Biochemist: This site on a Pseudomonas DUF2622 domain-containing protein puts exposed hydrophobic side chains beside charged ones. How does an antibody Fv cover the first without stranding the second?

The target is: MANYLVRVELFRANGEDYNDLHEKMAVLGLDRKVLFSDGKYYKLPIGTYFGSSNLEPGSLRDAVRSAADPLSSPRDASIFVCKSEDWSAFLYED

The starting design is: VH: EVQLVESGGGLVQPGGSLRLSCAASGFTVSSSAMSWVRQAPGKGLEWVSVIYSGGKIYYADSVKGRFTISRHNSKNTLYLQMNSLRAEDTAVYYCARLQMGFDVWGQGTTVTVSS VL: DIVMTQSPSFLSASVGDRVTITCRASQGDIVYFLAWYQQKPGKAPKLLIYAASILESGVPSRFSGSGSGTEFTLTISSLQPEDFATYYCQQSYNISAFTFGQGTKLEIK

Predicted starting complex, target first:
């Protein structure tokens, strides 16, 4: 089990496409918010997701591709997957 | 301890209505995708409806227009309003949390639709 | 909708046997969205495996999952008395319409 930060950019996508992306990512355990030490959730920037997974980075990338590519046209989605051992942020409460 | 507890099942005539409740503890309903799944006597599992954390809702074709999924965040409770009930809606109704699979299930509540 | 077809529908086996259950999807490449459940009579289903091959916490290591494309398998390497149950595969690739296989009932021989 590792924590992941995942950044996804859809091409020629509207707000509805990004809402659909959020739902698909949620199925993968990737959320648009992070839990801070104060016990509250804070919202990540658009196209940015955080969560835990037992998948290796390459497998998680491929899972995210399956979710994102149908929403991105004419280019496939840009996807970056990074294991996160520690993080720090300035974010607004969700 | 993560737990889901369904209630509100019972006997109802065709064309009638029921409202099912699913009380959650150990996690926040509004932070998860939540679903209803049913099982007719002696049959397999059939997905009914989902509400995602962002509020997007989907229904199985067999219940569209008759069933309404909702949640009450301050009560930490998921609901299923079932209208225009038919004999084929007779089943055990489970609420479940979706995280890479349905990882938490309630015990189920039984709905019987019969004259 | 993505149709999930399990094989076999019924299986009779003895304690200690190796058992394989197959699930076929009507459209491809759902591996990361494929889950397996165990259900005992009168009980709610229990998640065993997600993403086709990842064991849920607390599931015994005799359970394993594999597959790719449209074909997936659940394997129990050495059956125990508590493993006699009905098993379901399920897909969450289509976020607007989840579907289950028809189930495989595993009975004691």
């Amino acid at each position: 089990m590792a924590n992941y930060l995942v950044r996804v950019e859809l091409f020629r996508a509207n707000g509805e496409d990004y809402n659909d992306l959020h739902e698909k990512m949620a199925v993968l355990g990737l959320d648009r918010k992070v839990l801070f030490s104060d016990g509250k959730y804070y919202k990540l920037p658009i196209g940015t997701y955080f969560g835990s997974s037992n998948l290796e980075p390459g497998s998680l990338r491929d899972a995210v591709r399956s979710a994102a590519d149908p929403l991105s046209s004419p280019r496939d989605a840009s996807i970056f997957v990074c294991k996160s051992e520690d993080w720090s942020a300035f974010l607004y409460e969700d | 301890e993560v737990q889901l507890v369904e209630s509100g099942g019972g006997l109802v005539q065709p064309g009638g209505s029921l409202r099912l409740s699913c009380a959650a503890s150990g996690f926040t309903v509004s932070s998860s995708a939540m679903s209803w799944v049913r099982q007719a006597p002696g049959k397999g599992l059939e997905w009914v409806s989902v509400i995602y954390s962002g509020g997007k809702i989907y229904y199985a074709d067999s219940v569209k227009g008759r069933f309404t999924i909702s949640r009450h965040n301050s009560k930490n409770t998921l609901y299923l309003q079932m209208n225009s009930l038919r004999a084929e809606d007779t089943a055990v109704y489970y609420c479940a949390r979706l995280q890479m699979g349905f990882d938490v299930w309630g015990q189920g509540t039984t709905v019987t639709v019969s004259s | 909708d993505i149709v999930m077809t399990q094989s076999p529908s019924f299986l009779s086996a003895s304690v200690g046997d190796r058992v394989t259950i197959t699930c076929r999807a009507s459209q491809g490449d759902i591996v990361y969205f494929l889950a397996w459940y165990q259900q005992k009579p009168g009980k709610a289903p229990k998640l065993l495996i997600y993403a086709a091959s990842i064991l849920e916490s607390g599931v015994p290591s005799r359970f394993s999952g594999s597959g790719s494309g449209t074909e997936f398998t659940l394997t129990i390497s050495s059956l125990q008395p508590e493993d006699f149950a009905t098993y379901y595969c399920q897909q969450s690739y289509n976020i607007s319409a989840f579907t289950f296989g028809q189930g495989t009932k595993l009975e004691i021989k």

Numbering runs sequentially along each chain. Binder residues are marked VH or VL, and unmarked ones are the target's.

Structural biologist: Every structure and every verdict on binding here is computed, not measured.

Biochemist: VL Phe33 rests against Val27 and Leu28, and VL Tyr50 hydrogen-bonds to Asn54. Do VL Phe33 to Leu and VL Tyr50 to Met make the association less stable?

Structural biologist: Yes, it is predicted to be less stable. No reliable pose emerges, but losing aromatic packing and a hydrogen-bonding hydroxyl is a plausible cause.

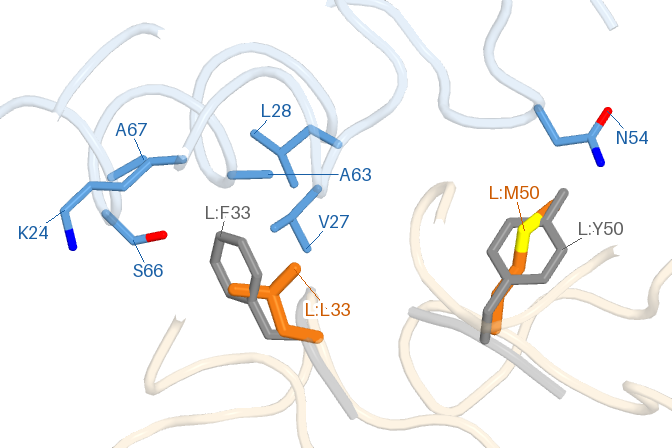
VL Phe33 to Leu and VL Tyr50 to Met near Val27, Leu28 and Asn54, with old side chains gray, new ones orange and target residues blue. Dashes in these pictures mark polar contacts in a single prediction; only those that persist from model to model count as bonds in the text.

Biochemist: VH Tyr52 lies against Glu23, while VH Tyr58 grazes Asp20 and VH Leu98 grazes Val27. Would you keep or drop VH Tyr52 to Arg, VH Tyr58 to Asn and VH Leu98 to Ile?

Structural biologist: Drop that mutant; predicted binding suffers. Its placement is too uncertain to show why.

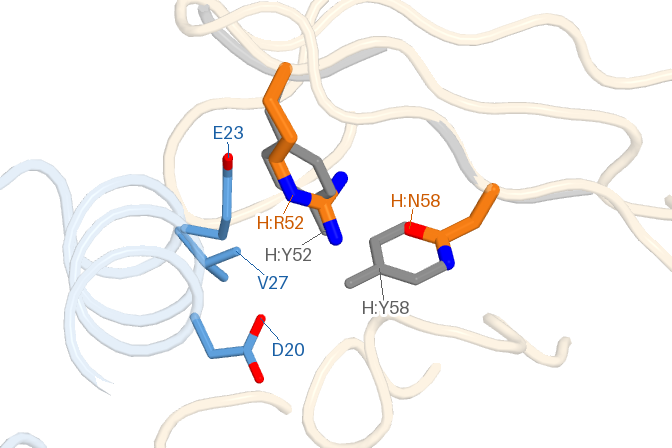
VH Tyr52 to Arg and VH Tyr58 to Asn, overlaid on the earlier pose near Asp20 and Glu23.

Biochemist: VH Gln99 brushes Val27, VL Ile54 contacts Leu55, and VL Ile95 meets Glu23 and Lys24. Is binding better or worse with VH Gln99 to Asn, VL Ile54 to Thr and VL Ile95 to Thr?

Structural biologist: Far better, by prediction, so this becomes the current lead. VL Thr95 keeps the packing and hydrogen-bonds to Glu23, as VH Tyr58 now does. A hydroxyl probably suits that carboxylate better than hydrocarbon, though no replacement is isolated.

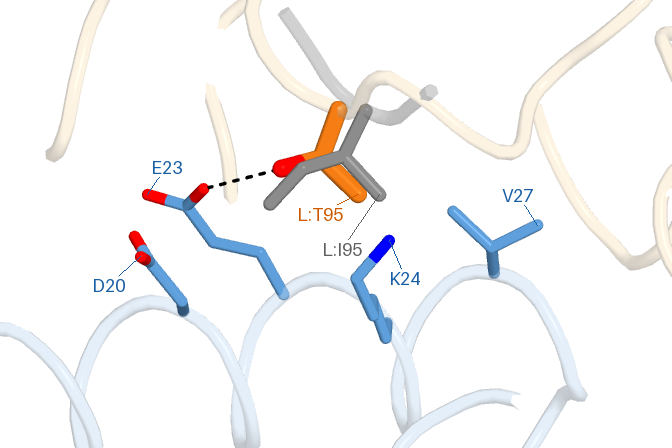
VL Ile95 to Thr beside Glu23 and Lys24.

Biochemist: Alongside that VL Thr95 bond, VH Asn99 skims Val27 through Gly29, and VH Asp103 has no steady contact. What happens with VH Asn99 to Gln, VH Asp103 to Ser and VL Thr95 to Pro?

Structural biologist: Modelled binding gets weaker. Proline still packs but cannot hydrogen-bond to Glu23, and VL Tyr93 loses its backbone bond to Lys24. Both losses may contribute.

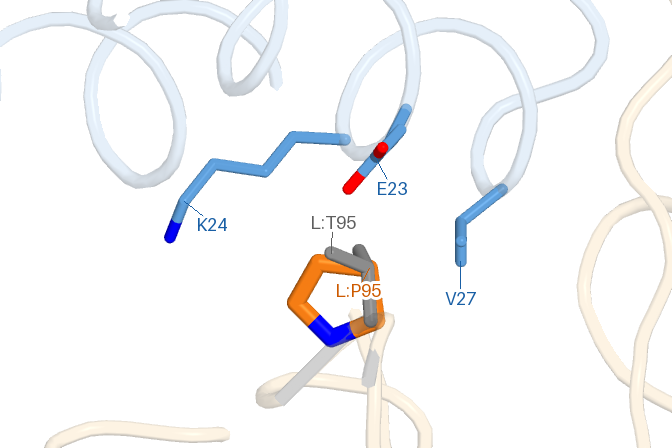
VL Thr95 to Pro beside Glu23 and Lys24.

Biochemist: VH Ser31 touches Tyr41, and VL Ser92 touches Val27. Predict the consequence of VH Ser31 to Leu and VL Ser92 to Arg.

Structural biologist: Probably much weaker engagement. There is no dependable pose, so crowding by the larger side chains is only a guess.

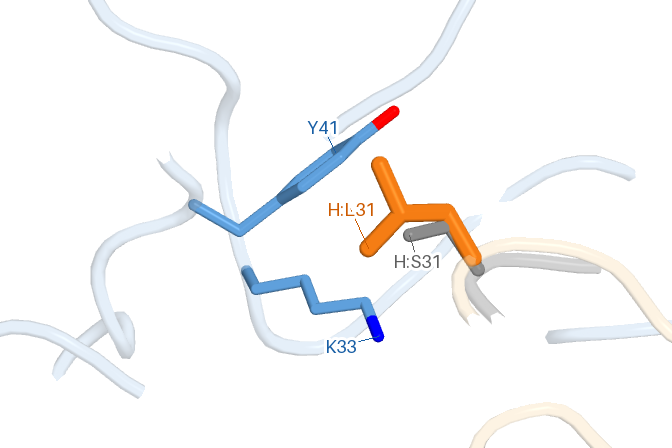
VH Ser31 to Leu, overlaid on the earlier pose near Lys33 and Tyr41.

Biochemist: VH Leu98 grazes Val27, VL Tyr32 covers Asp62 and Ala63, and VL Tyr50 bonds to Asn54. Do VH Leu98 to Gly, VL Tyr32 to Glu and VL Tyr50 to Ser destabilize the association?

Structural biologist: Yes, predicted stability falls sharply, and no pose is convincing. Removing rings while putting an acid near Asp62 could explain it.

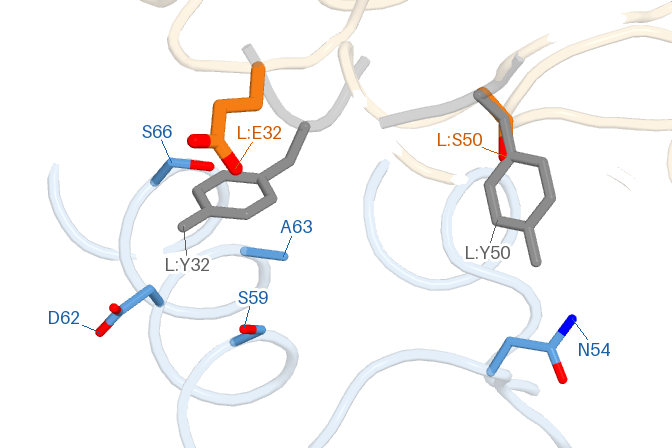
VL Tyr32 to Glu and VL Tyr50 to Ser, overlaid on the earlier pose near Asn54, Asp62 and Ala63.

Biochemist: VH Ser32 has no steady partner, VH Tyr58 bonds to and leans on Glu23, and VL Thr54 contacts Leu55. Keep or drop VH Ser32 to Asn, VH Tyr58 to Asn and VL Thr54 to Gly?

Structural biologist: Keep it as the current lead; computed binding improves. VH Asn58 retains the hydrogen bond, while the other new residues make no steady contact. The gain may be indirect: VH Lys56 forms a salt bridge with Glu23, and the VH Ser30 backbone bonds to Lys33.

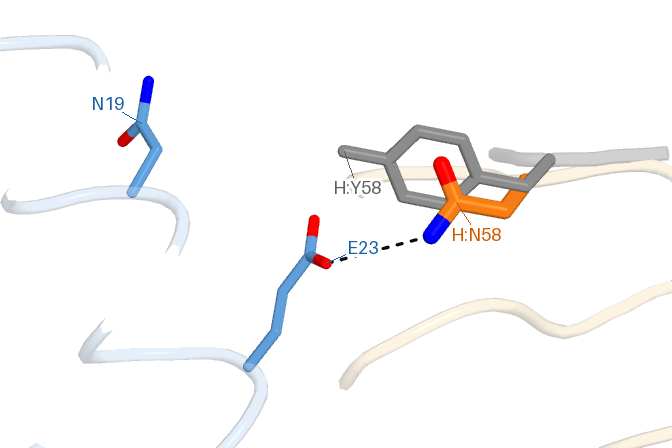
VH Tyr58 to Asn near Asn19 and Glu23.

Biochemist: Neither VH Ala33 nor VL Ser96 consistently reaches the target. Would VH Ala33 to Ile with VL Ser96 to Lys bind better or worse than the current lead?

Structural biologist: Better in the prediction, and both carry forward. VH Ile33 packs against Ala26 and Val27, and VL Lys96 forms salt bridges with Asp20 and Glu23. Each matches its neighbors' chemistry, so either or both may help.

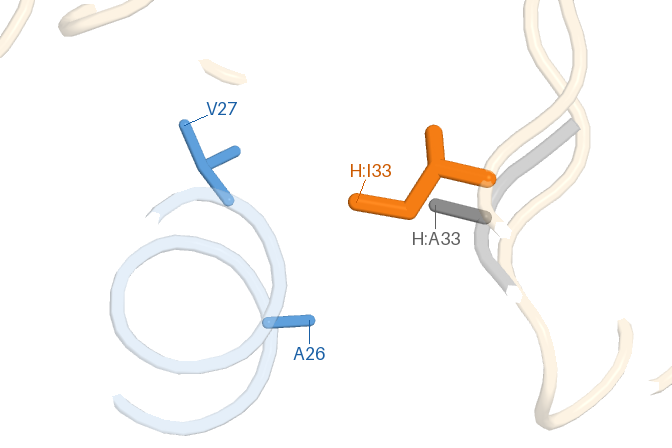
VH Ala33 to Ile beside Ala26 and Val27.

Biochemist: VL Asp29 brushes Ser66, VL Phe33 covers Val27 and Leu28, and VL Ser92 grazes Val27. What happens with VL Asp29 to Thr, VL Phe33 to Leu and VL Ser92 to Tyr?

Structural biologist: Predicted binding gets much weaker. VL Leu33 loses Val27, which VL Tyr92 now contacts, and the backbone-to-backbone bond between VH Met100 and Val27 disappears. Redistributing bulk probably spoils the fit around that valine.

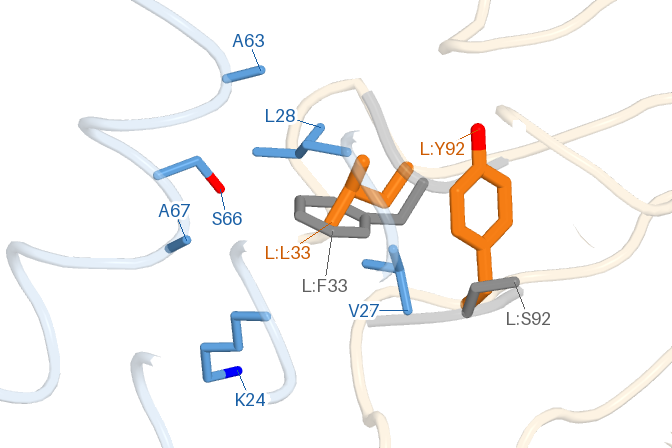
VL Phe33 to Leu and VL Ser92 to Tyr around Val27 and Leu28.

Biochemist: VH Ser31 hydrogen-bonds to Tyr41, and VL Tyr93 to the Ser66 backbone. Predict the consequence of VH Ser31 to Asn and VL Tyr93 to Phe.

Structural biologist: Probably no change in engagement, so the current lead stays. VH Asn31 bonds to Lys33 instead, still touching Tyr41. VL Phe93 loses the Ser66 bond but keeps its packing and its backbone bond to Lys24, suggesting the hydroxyl is dispensable.

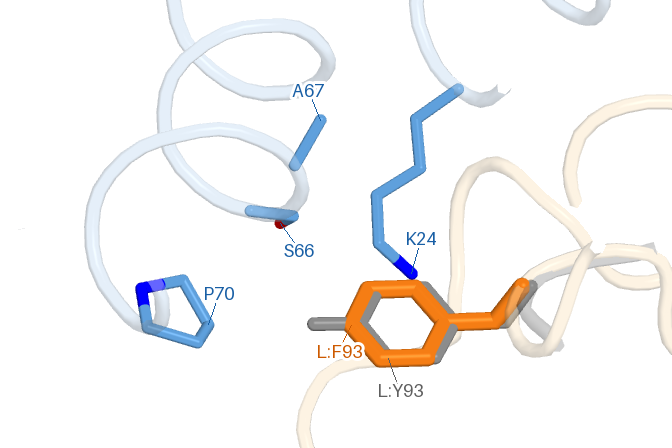
VL Tyr93 to Phe near Lys24 and Ser66.

Biochemist: VH Asn58 now only skims Glu23, and VH Gly101 lacks a steady contact. Do VH Asn58 to Tyr and VH Gly101 to Ala, with the same VL Tyr93 to Phe, make the association less stable?

Structural biologist: No, computed stability is about the same, and none is adopted. VH Tyr58 bonds to Glu23, perhaps offsetting the Ser66 contacts that VL Phe93 gives up.

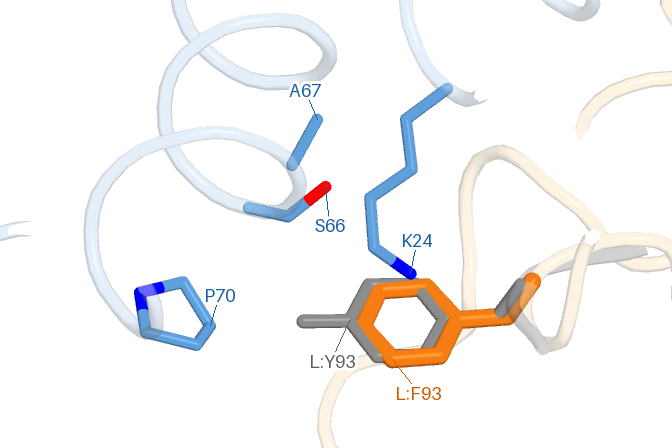
VL Tyr93 to Phe with Lys24, Ser66 and Pro70.

Biochemist: VH Asn99 skims Val27 and Gly29, VL Phe33 covers Val27 and Leu28, and VL Thr95 bonds to Glu23. Keep or drop VH Asn99 to Met, VL Phe33 to Tyr and VL Thr95 to Arg?

Structural biologist: Drop it; predicted binding suffers badly. VL Tyr33 bonds to the Lys24 backbone, and VL Arg95 pairs with Glu16, Asp20 and Glu23, but VL Lys96 loses its salt bridges. The arginine may simply displace the lysine, and burying the new hydroxyl may be costly.

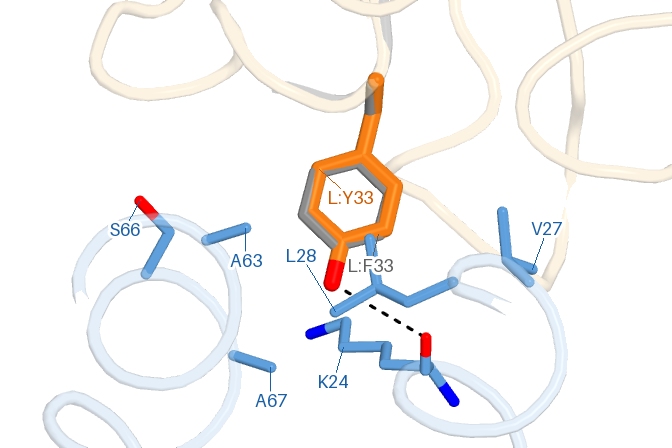
VL Phe33 to Tyr near Lys24, Val27 and Leu28.

Biochemist: VH Ile33 sits on Ala26 and Val27, and VL Tyr93 on Ser66. Is binding better or worse with VH Ile33 to Arg and VL Tyr93 to Thr?

Structural biologist: Far worse, as modelled. VH Arg33 bonds to the Ala26 backbone and pairs with Asp31 but leaves Val27, while VL Thr93 loses Ser66. The new polar contacts apparently cannot repay the lost packing.

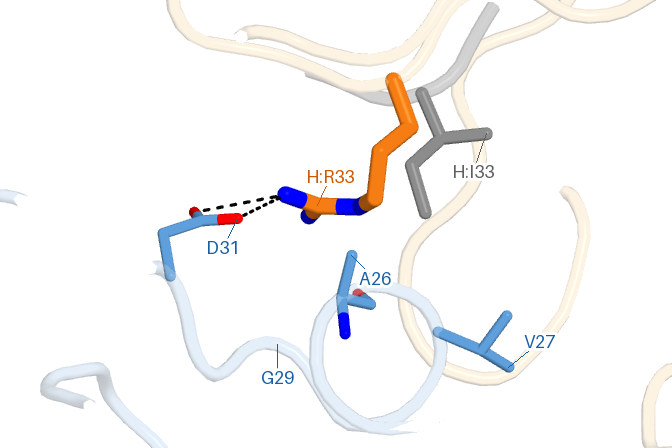
VH Ile33 to Arg near Ala26, Val27 and Asp31.

Biochemist: VH Ser53 lightly touches Asp31 and Lys33, and VH Leu98 grazes Val27. What happens with VH Ser53 to Asn and VH Leu98 to Ser?

Structural biologist: Binding is expected to weaken. VH Asn53 gains a hydrogen bond to Asp31, but VH Ser98 falls short of the target. The leucine may support the hydrophobic center more than its faint contact suggests.

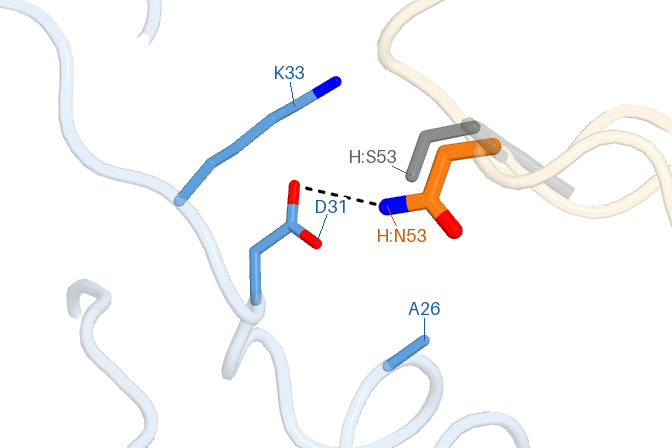
VH Ser53 to Asn near Asp31 and Lys33.

Biochemist: VH Tyr52 lies against Glu23, VH Asn58 skims it, and VL Tyr93 links Lys24 and Ser66. Predict the consequence of VH Tyr52 to Arg, VH Asn58 to Ser and VL Tyr93 to Asp.

Structural biologist: Probably far weaker engagement. Without a trustworthy pose, I can only infer that charges substitute poorly for these rings.

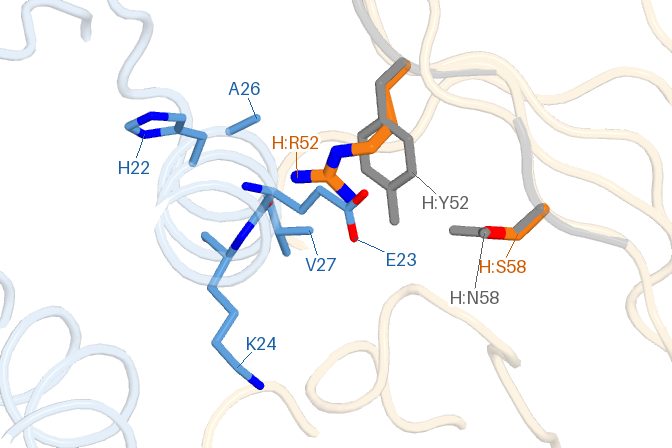
VH Tyr52 to Arg and VH Asn58 to Ser, overlaid on the earlier pose near Glu23 and Ala26.

Biochemist: VH Ile33 still covers Ala26 and Val27, and VL Tyr93 meets Ser66. Do VH Ile33 to Asp and VL Tyr93 to Phe destabilize the association?

Structural biologist: Yes, predicted stability drops. VH Asp33 abandons the packing and sits near the like-charged Asp31. VL Phe93 loses Ser66, but seems tolerated in other mutants, so the acid is the likelier cause.

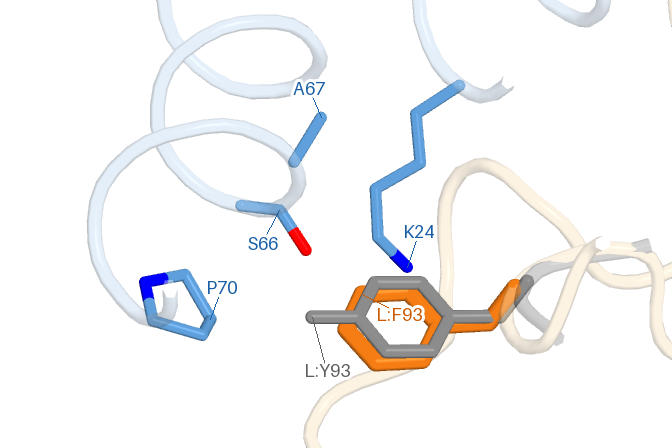
VL Tyr93 to Phe beside Lys24, Ser66 and Ala67.

Biochemist: VH Ser31 bonds to Tyr41, VH Asn58 skims Glu23, and VL Asp29 brushes Ser66. Keep or drop VH Ser31 to Asn, VH Asn58 to Tyr and VL Asp29 to Gly?

Structural biologist: Keep it as the current lead; predicted binding improves. VH Asn31 bonds to Lys33, VH Tyr58 bonds to Asn19 and Glu23, and VL Gly29 still brushes Ser66. VL Phe33 and VL Tyr93 gain packing against Lys24. Both VH replacements also appear in neutral mutants, so the glycine or the combination may matter.

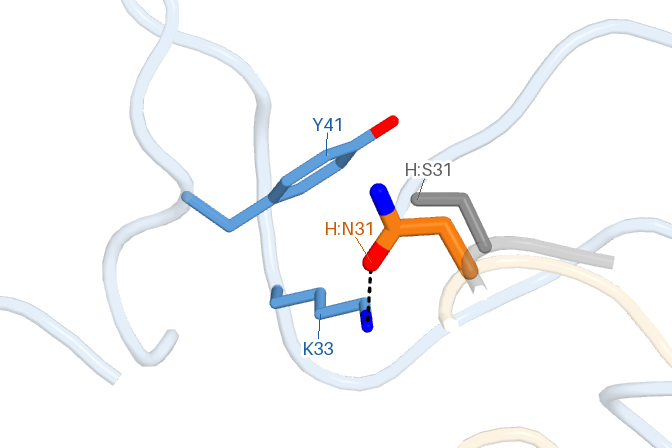
VH Ser31 to Asn near Lys33 and Tyr41.

Biochemist: VH Gly101 and VH Asp103 lack steady contacts, while VL Tyr93 bonds to Lys24 and Ser66. Is binding better or worse with VH Gly101 to Ala, VH Asp103 to Asn and VL Tyr93 to Phe?

Structural biologist: Neither; it is predicted to be about the same, and the current lead stands. The VH positions remain unengaged, and VL Phe93 holds Lys24 without the Ser66 bond, which again looks optional.

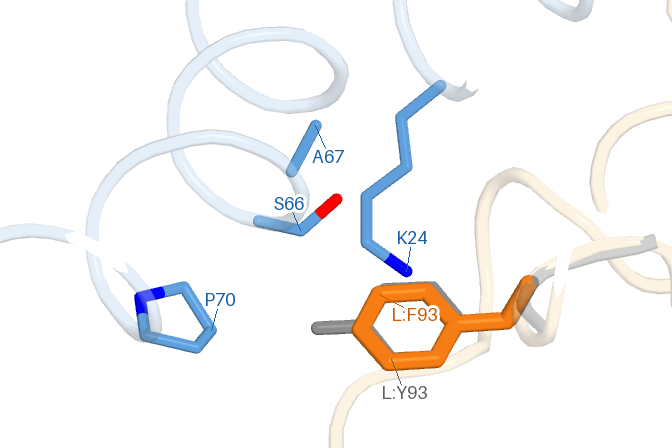
VL Tyr93 to Phe alongside Lys24 and Ser66.

Biochemist: Which design comes out best overall?

Structural biologist: The current lead, predicted to bind far better than the start. Its VH carries Ser31 to Asn, Ser32 to Asn, Ala33 to Ile and Gln99 to Asn. Its VL carries Asp29 to Gly, Ile54 to Gly, Ile95 to Thr and Ser96 to Lys.

Its sequence is: VH: EVQLVESGGGLVQPGGSLRLSCAASGFTVSNNIMSWVRQAPGKGLEWVSVIYSGGKIYYADSVKGRFTISRHNSKNTLYLQMNSLRAEDTAVYYCARLNMGFDVWGQGTTVTVSS VL: DIVMTQSPSFLSASVGDRVTITCRASQGGIVYFLAWYQQKPGKAPKLLIYAASGLESGVPSRFSGSGSGTEFTLTISSLQPEDFATYYCQQSYNTKAFTFGQGTKLEIK

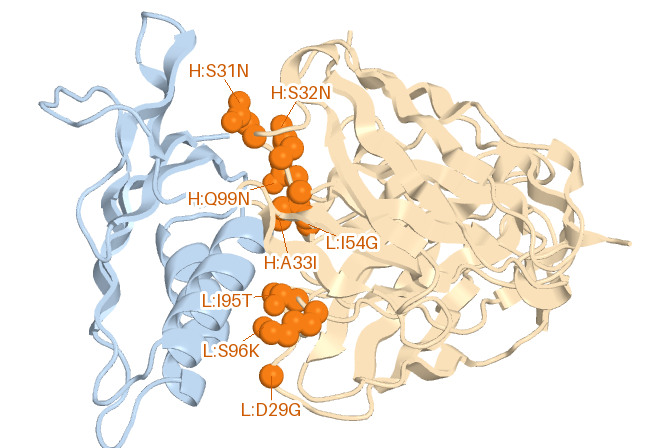
The final complex, with the target pale blue, the binder pale orange and side chains differing from the start as orange spheres.

Biochemist: So what does this target want from a binder?

Structural biologist: The predictions favor nonpolar cover over Ala26, Val27 and Leu28, supplied by VH Ile33, VH Leu98, VL Phe33 and VH Met100, whose backbone also bonds to Val27. At the acidic edge, they favor VL Lys96 pairing with Asp20 and Glu23, plus neutral hydrogen-bond donors such as VL Thr95 and VH Tyr58. Around the rim, they favor a small polar residue at VH 31 and rings at VH 52, VL 32, VL 50 and VL 93.

Since replacements come in groups, the warnings are inferences: avoid charge at VH 33, bulk at VL 92, proline or arginine at VL 95, and trading hydrophobic packing for a salt bridge.